The target is a DUF1652 domain-containing protein from Pseudomonadaceae.

Target sequence: MAKIRFLDAAALLYNYFQPLVVQVSLQSPTSMVVRLSEKESETSLEVRDIPCRTSLTPTEVFAIIEQIEARIRLDKPELFNRHCVNKARLP

Starting nanobody, numbered sequentially along the chain: QVQLQESGGGLVQAGGSLRLSCVASGRSIRYDINVWFRQAPGKERKFVAAIWEDSGDAAESVKGRFTISRDNAKNTVHLQMNSLKPEDTAVYYCHSIDISSGQFYWGKGTQVTVSS

Structure prediction before any mutation:
């Protein structure tokens, strides 16, 4: 499976979760913390223990996205509901 | 304007096969990440398979049964679904990601129903 460089995978995360602000920081050489927040609010969520490698397959990137979405639903559903309305509009 | 149109869904008995197609118009998808998602009633949308640079992969739950492919000449992505199970019942969505621009495109979905 072809791999995406880490920087391109991070950009995909940033774009996927807009308008939420996404910040990524290293937790260890192989893991990262992803923080999601709203520009106009103090509401935020940190998701720890996200795998971090120099390159990722698309499958791995979407597994990370699903992990983050599950945490939003559990801990800060208001972030997901606003995001869904703006991004996942179906006809 | 860009449109993705899925087809090939329907009703099939367990153990059967279906081939989904997603035809893109308005732009070429050959350099995109092309993805299939599915959403069962009352559940979250889940990743199924992705193809990029002519190399495809699938979620562990469907690996070995589902195969994604792309026909660049027809600007079309396919999902071959074999050994179907009732738990594969869902609306299947085509998704295309232009990494360079950050643009995302979604299809309208096609229903797959697998009866026992």
């Amino acid at each position: 499976m072809a791999k995406i460089r880490f920087l391109d995978a991070a950009a995909l995360l940033y774009n996927y979760f807009q308008p939420l602000v996404v910040q990524v920081s290293l937790q260890s050489p192989t893991s990262m913390v992803v923080r999601l927040s709203e520009k106009e609010s103090e509401t935020s969520l940190e998701v720890r223990d996200i795998p971090c490698r120099t390159s990722l397959t698309p499958t791995e990137v979407f597994a990370i996205i699903e992990q983050i979405e599950a945490r939003i639903r559990l801990d800060k559903p208001e972030l997901f509901n606003r995001h869904c309305v703006n991004k996942a509009r179906l006809p | 304007q860009v449109q993705l149109q899925e087809s090939g869904g329907g009703l099939v008995q367990a153990g059967g096969s279906l081939r989904l197609s997603c035809v893109a118009s308005g732009r070429s998808i050959r350099y995109d990440i092309n993805v299939w998602f599915r959403q069962a009633p009352g559940k979250e949308r889940k990743f199924v398979a992705a193809i990029w640079e002519d190399s495809g992969d699938a979620a562990e739950s469907v690996k070995g049964r589902f195969t994604i492919s792309r026909d660049n000449a027809k600007n079309t992505v396919h999902l071959q679904m074999n050994s179907l199970k009732p738990e594969d019942t869902a609306v299947y969505y085509c998704h295309s990601i232009d990494i360079s621009s950050g643009q995302f495109y979604w299809g309208k979905g096609t229903q797959v129903t697998v009866s026992s």

All structures and binding effects described here are computed by a model, not measured.

The first candidate is S55Y+G56W, in the binder's CDR2, where S55 rests against the target's M1 and G56 only grazes it. With these substitutions, the starting design is predicted to remain by far the better binder. The model cannot place the candidate with confidence. Two aromatic rings may crowd the target's N-terminus, or the loop may need its flexible glycine, but the effects cannot be separated.

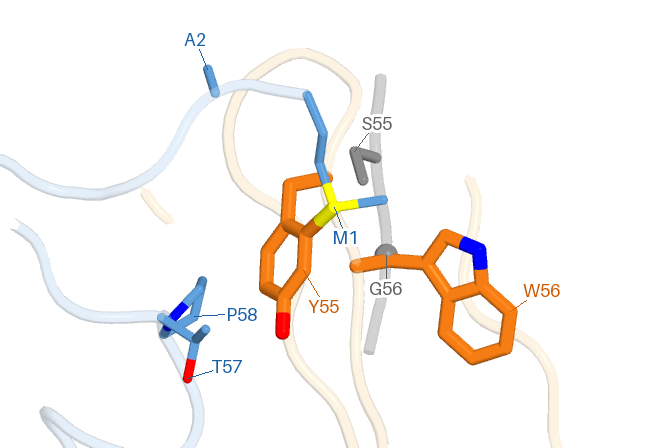
S55Y+G56W near target M1, A2 and P58, with old side chains in gray, new ones in orange and target residues in blue. Only one of the repeated predictions is pictured each time, with dashes for its possible hydrogen bonds; some don't hold up in repeat predictions, and the text doesn't count them.

D57Y replaces a CDR2 aspartate that touches the target's M1 and hydrogen-bonds to its T59. Against the running best, still the starting design, it is predicted to make a much poorer binder. No reliable pose emerges. A long tyrosine probably cannot reproduce the short carboxylate's bond to the threonine.

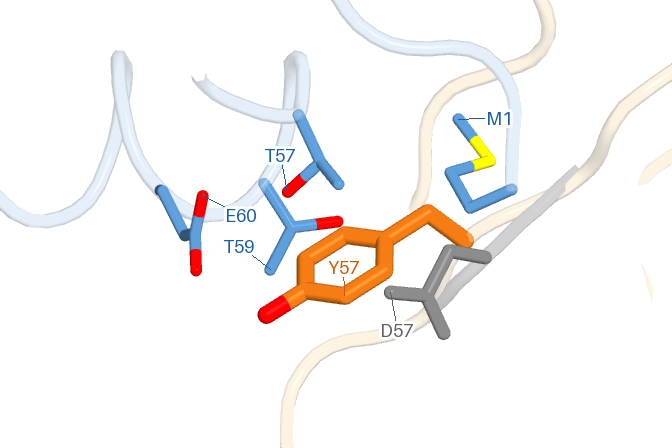
D57Y laid onto the earlier design's pose, near target M1, T57, T59 and E60.

S101L changes a CDR3 serine that has no lasting contact with the target. Predicted binding holds about level, and the serine stays. The leucine finds no partner either, which suggests that added hydrophobic surface is of little use out of the target's reach.

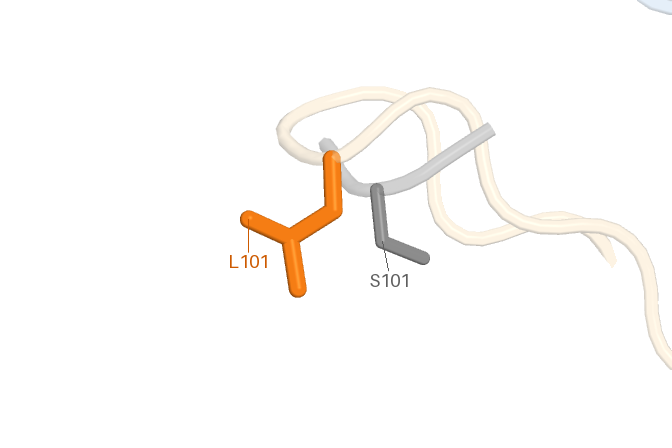
S101L, with no target residue close enough to be drawn.

S55A removes the hydroxyl from the binder serine beside the target's M1. In its presence, modelled binding appears essentially unaffected, so the running best stands. The alanine lies against target A2 instead. Binder A50 gains contact with target P58, while binder I33 and W52 lose P58 and A2, respectively. The hydroxyl seems dispensable, with contacts merely reshuffled.

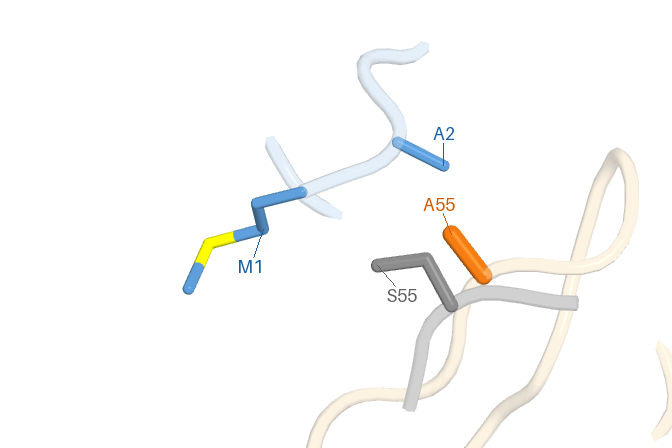
S55A beside target M1 and A2.

E53P alters a CDR2 glutamate that leans on the target's A2. For predicted binding, the substitution is harmful, and it is dropped. The complex has no dependable pose. Proline restricts the backbone and removes its amide hydrogen, which may disturb the neighboring binder W52, a residue that covers target A2, K3, I4 and P58.

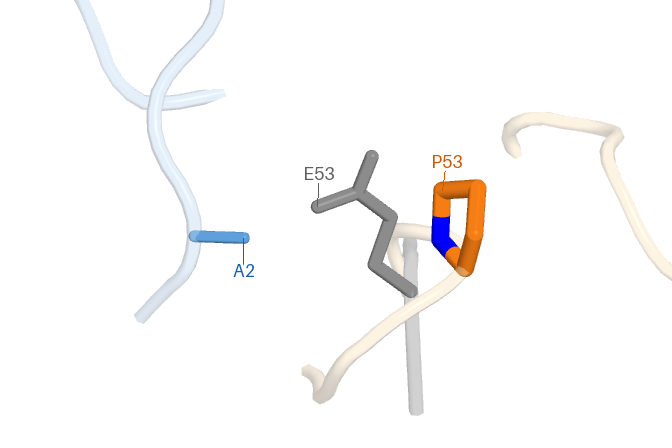
E53P laid onto the earlier design's pose, near target A2.

A50F enlarges a CDR2 alanine that just brushes the target's M1 and P58. If it goes ahead, the candidate is expected to fall far short of the running best, so it is set aside. The model settles on no convincing arrangement, leaving no contacts to explain why phenylalanine fares so poorly.

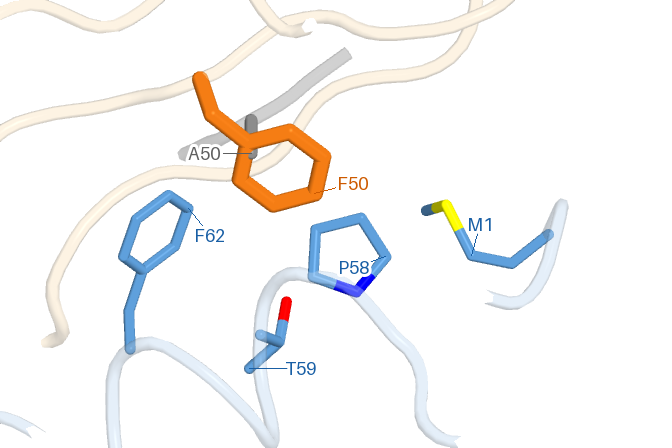
A50F near target M1, P58, T59 and F62.

F104M replaces a CDR3 phenylalanine lying against N15 and Y16 on a target helix. Against the running best, it is predicted to give a better binder, and it is carried forward. The methionine keeps both contacts and also reaches target L12. Its flexible, unbranched, nonpolar chain probably follows the helix surface more closely than a rigid ring can.

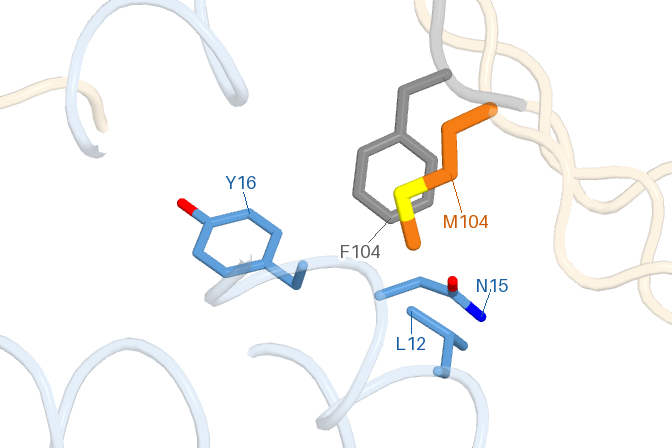
F104M beside target L12, N15 and Y16.

G102N adds a side chain to a CDR3 glycine that only skims the target's N15. Computed binding improves, and N102 joins M104 in the running best. The asparagine sits against target A11 and N15, hydrogen-bonding to the backbone of A11, while its own backbone bonds to N15. These bonds likely anchor the loop well enough to outweigh binder M104 losing contact with target L12.

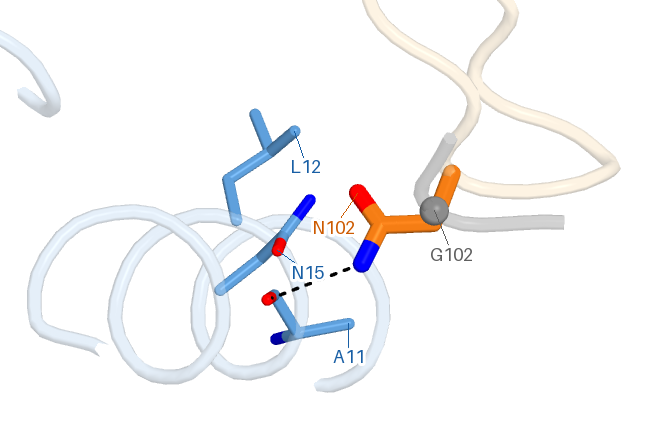
G102N beside target A11, L12 and N15.

I99V+N102L changes two CDR3 residues: I99, which touches the target's I4 and D8, and N102, which bonds to its A11 and N15. In the presence of this pair, predicted binding appears diminished, and neither is kept. The valine makes no steady contact. The leucine still touches A11 and keeps the backbone bond to N15, but its side chain cannot hydrogen-bond. Binder M104 also loses target N15, although binder R45 gains a bond to target Y16. Either substitution could be responsible.

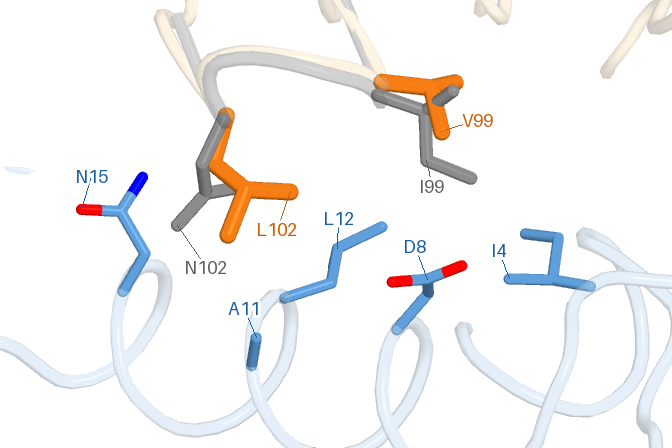
I99V+N102L near target I4, D8, A11, L12 and N15.

I99S changes only the binder isoleucine that meets the target's I4 and D8. For binding, it is computed to be detrimental, so isoleucine remains. The serine holds no contact with the target, and new interactions of binder R45 with target Y16 and binder K108 with target P91 do not compensate. Like valine, serine is probably too short to fill this space.

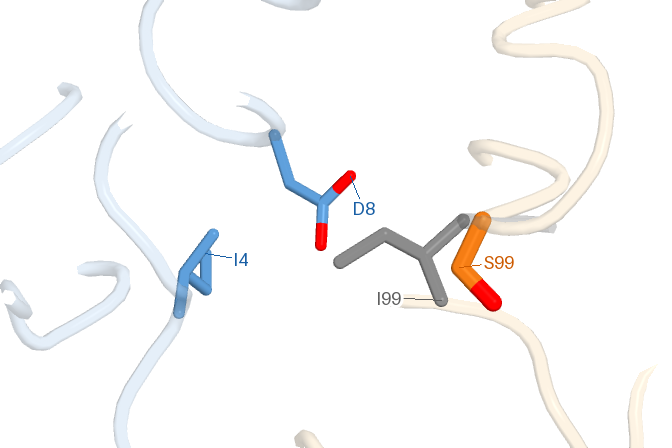
I99S near target I4 and D8.

M104Q replaces the binder methionine, which in the running best rests on the target's N15. If it goes ahead, the running best is expected to remain the better binder, so it is not adopted. The glutamine makes only glancing contact with target L12, N15 and Y16. The two side chains are similar in length, so the polar amide is the likely drawback.

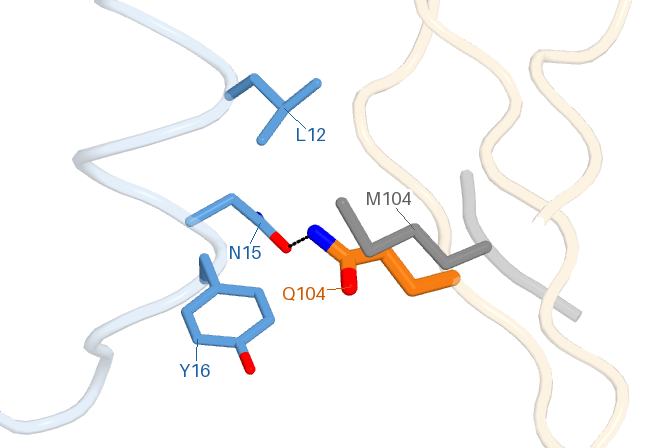
M104Q near target L12, N15 and Y16.

M104V puts a branched side chain in place of that same methionine on the target's N15. Against the running best, it is predicted to leave a poorer binder, and methionine stays. The valine scarcely reaches N15. Together with the glutamine result, this suggests that the position needs length as well as nonpolar character.

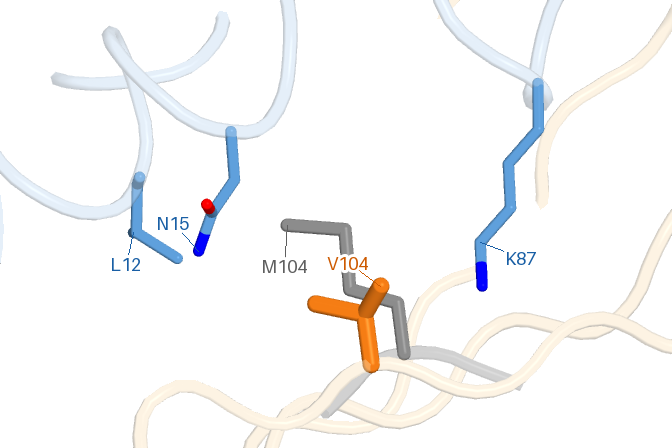
M104V near target L12, N15 and K87.

I51P+D57N changes two CDR2 residues near the target's M1, which I51 grazes and D57 rests against. Modelled binding worsens sharply, and both are discarded. No trustworthy pose is found. Proline may distort the strand leading into the loop, and asparagine removes a charge near target T59, but their individual effects are unknown.

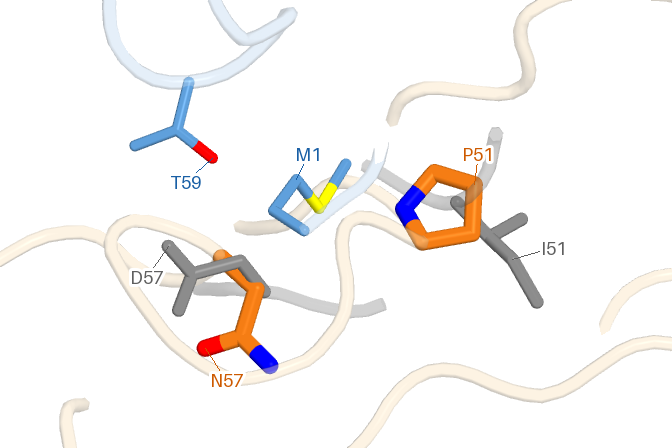
I51P+D57N laid onto the earlier design's pose, near target M1 and T59.

A50W+S55E changes the CDR2 alanine that brushes the target's M1 and P58, along with the serine that touches M1. In the presence of this pair, predicted binding appears enhanced, and the candidate becomes the running best. The tryptophan lies against target A2, P58 and F62 and hydrogen-bonds to T59. The glutamate touches target M1 and A2 and bonds to the backbone of both. Elsewhere, binder I99 and M104 gain target L12 and binder R45 gains Y16, while binder F47, D57 and N102 stop packing against target T59, M1 and N15, respectively.

Tryptophan has a ring NH to donate, which might explain why it is accommodated where phenylalanine is not. The glutamate's carboxylate plausibly suits the exposed backbone at the target's N-terminus. Neither is tested alone, so the credit belongs to the pair.

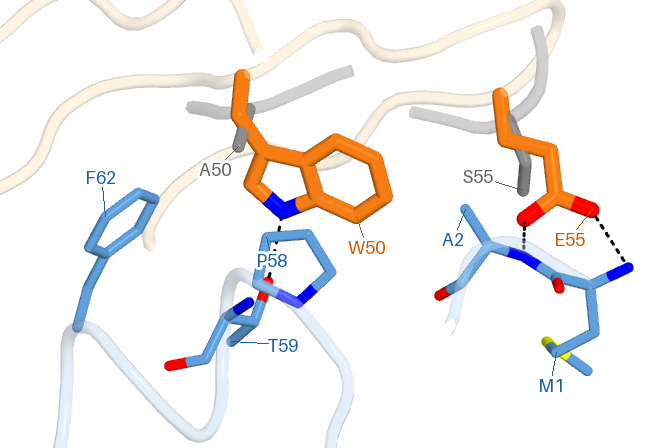
A50W+S55E beside target M1, A2, P58, T59 and F62.

V35I lengthens a CDR1 valine that sits against the target's F62. For predicted binding, it is severely harmful, and valine is retained. The isoleucine still touches F62, but binder W50 loses that contact, binder D57 loses its bond to target T59, and binder R45 loses target Y16. In a closely fitted patch, one extra carbon may be enough to displace the neighbors.

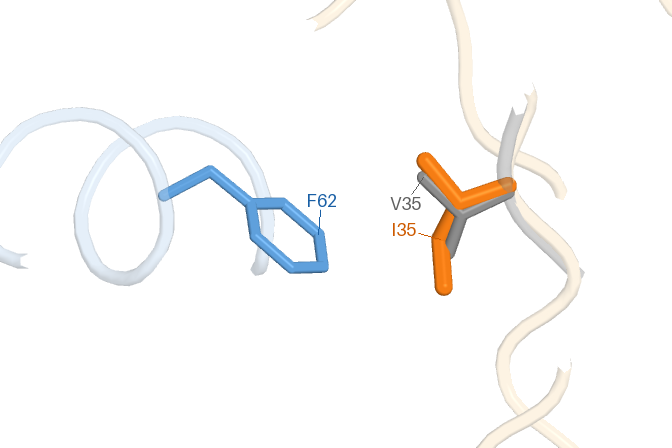
V35I beside target F62.

I99E introduces a charge at the CDR3 isoleucine that now touches the target's D8 and L12. If it goes ahead, the running best is expected to outperform the candidate, so it is left out. The glutamate forms no stable contact, and binder I33 loses target P58. The carboxylate is probably repelled by D8 and poorly matched to the nonpolar L12.

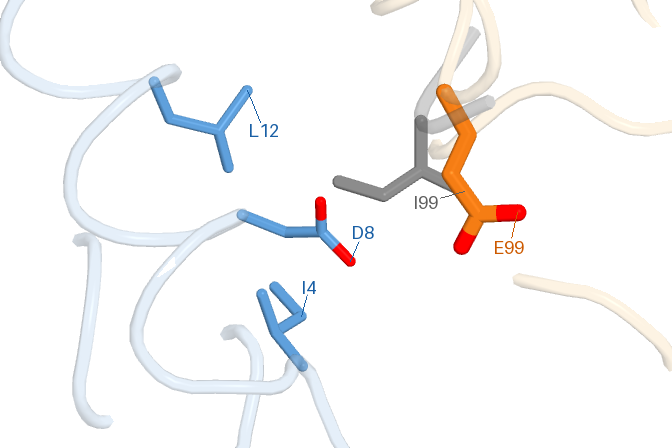
I99E near target I4, D8 and L12.

The best design overall carries A50W+S55E+G102N+F104M. It is predicted to bind far better than the starting nanobody, with moderate confidence in the modelled interface.

Final sequence: QVQLQESGGGLVQAGGSLRLSCVASGRSIRYDINVWFRQAPGKERKFVAWIWEDEGDAAESVKGRFTISRDNAKNTVHLQMNSLKPEDTAVYYCHSIDISSNQMYWGKGTQVTVSS

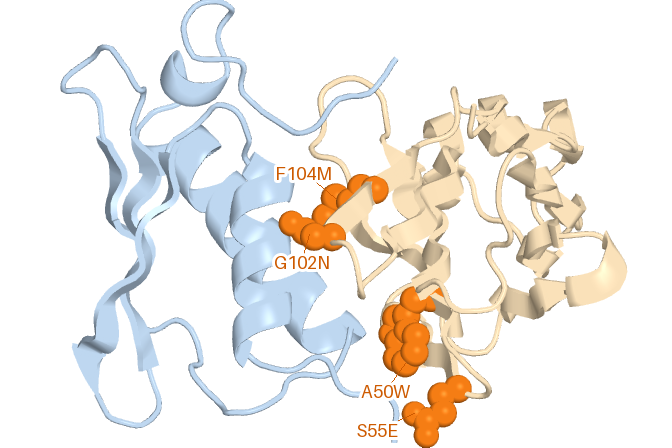
The whole final complex, with the target in pale blue, the binder in pale orange and side chains that differ from the start as orange spheres.

For this target, the predictions favor a close nonpolar fit around its F62 and P58, supplied by binder I33, V35, F37, F47, W50, W52 and I97. At the target's N-terminus and nearby T59, they favor hydrogen-bonding side chains: binder W50 and E55, supported as a pair, alongside D57. Along the target helix bearing D8, A11, L12 and N15, they favor isoleucine at binder position 99, a small polar amide at 102 and a long, flexible, nonpolar chain at 104. The framework adds salt bridges from binder E44 and R45 to target R73 and E69, though these are never varied.

The predictions disfavor extra bulk at binder position 35, shorter or acidic residues at 99, and polar or short ones at 104. In CDR2, they argue against phenylalanine at 50, proline at 53, tyrosine at 57, and the pairs S55Y+G56W and I51P+D57N.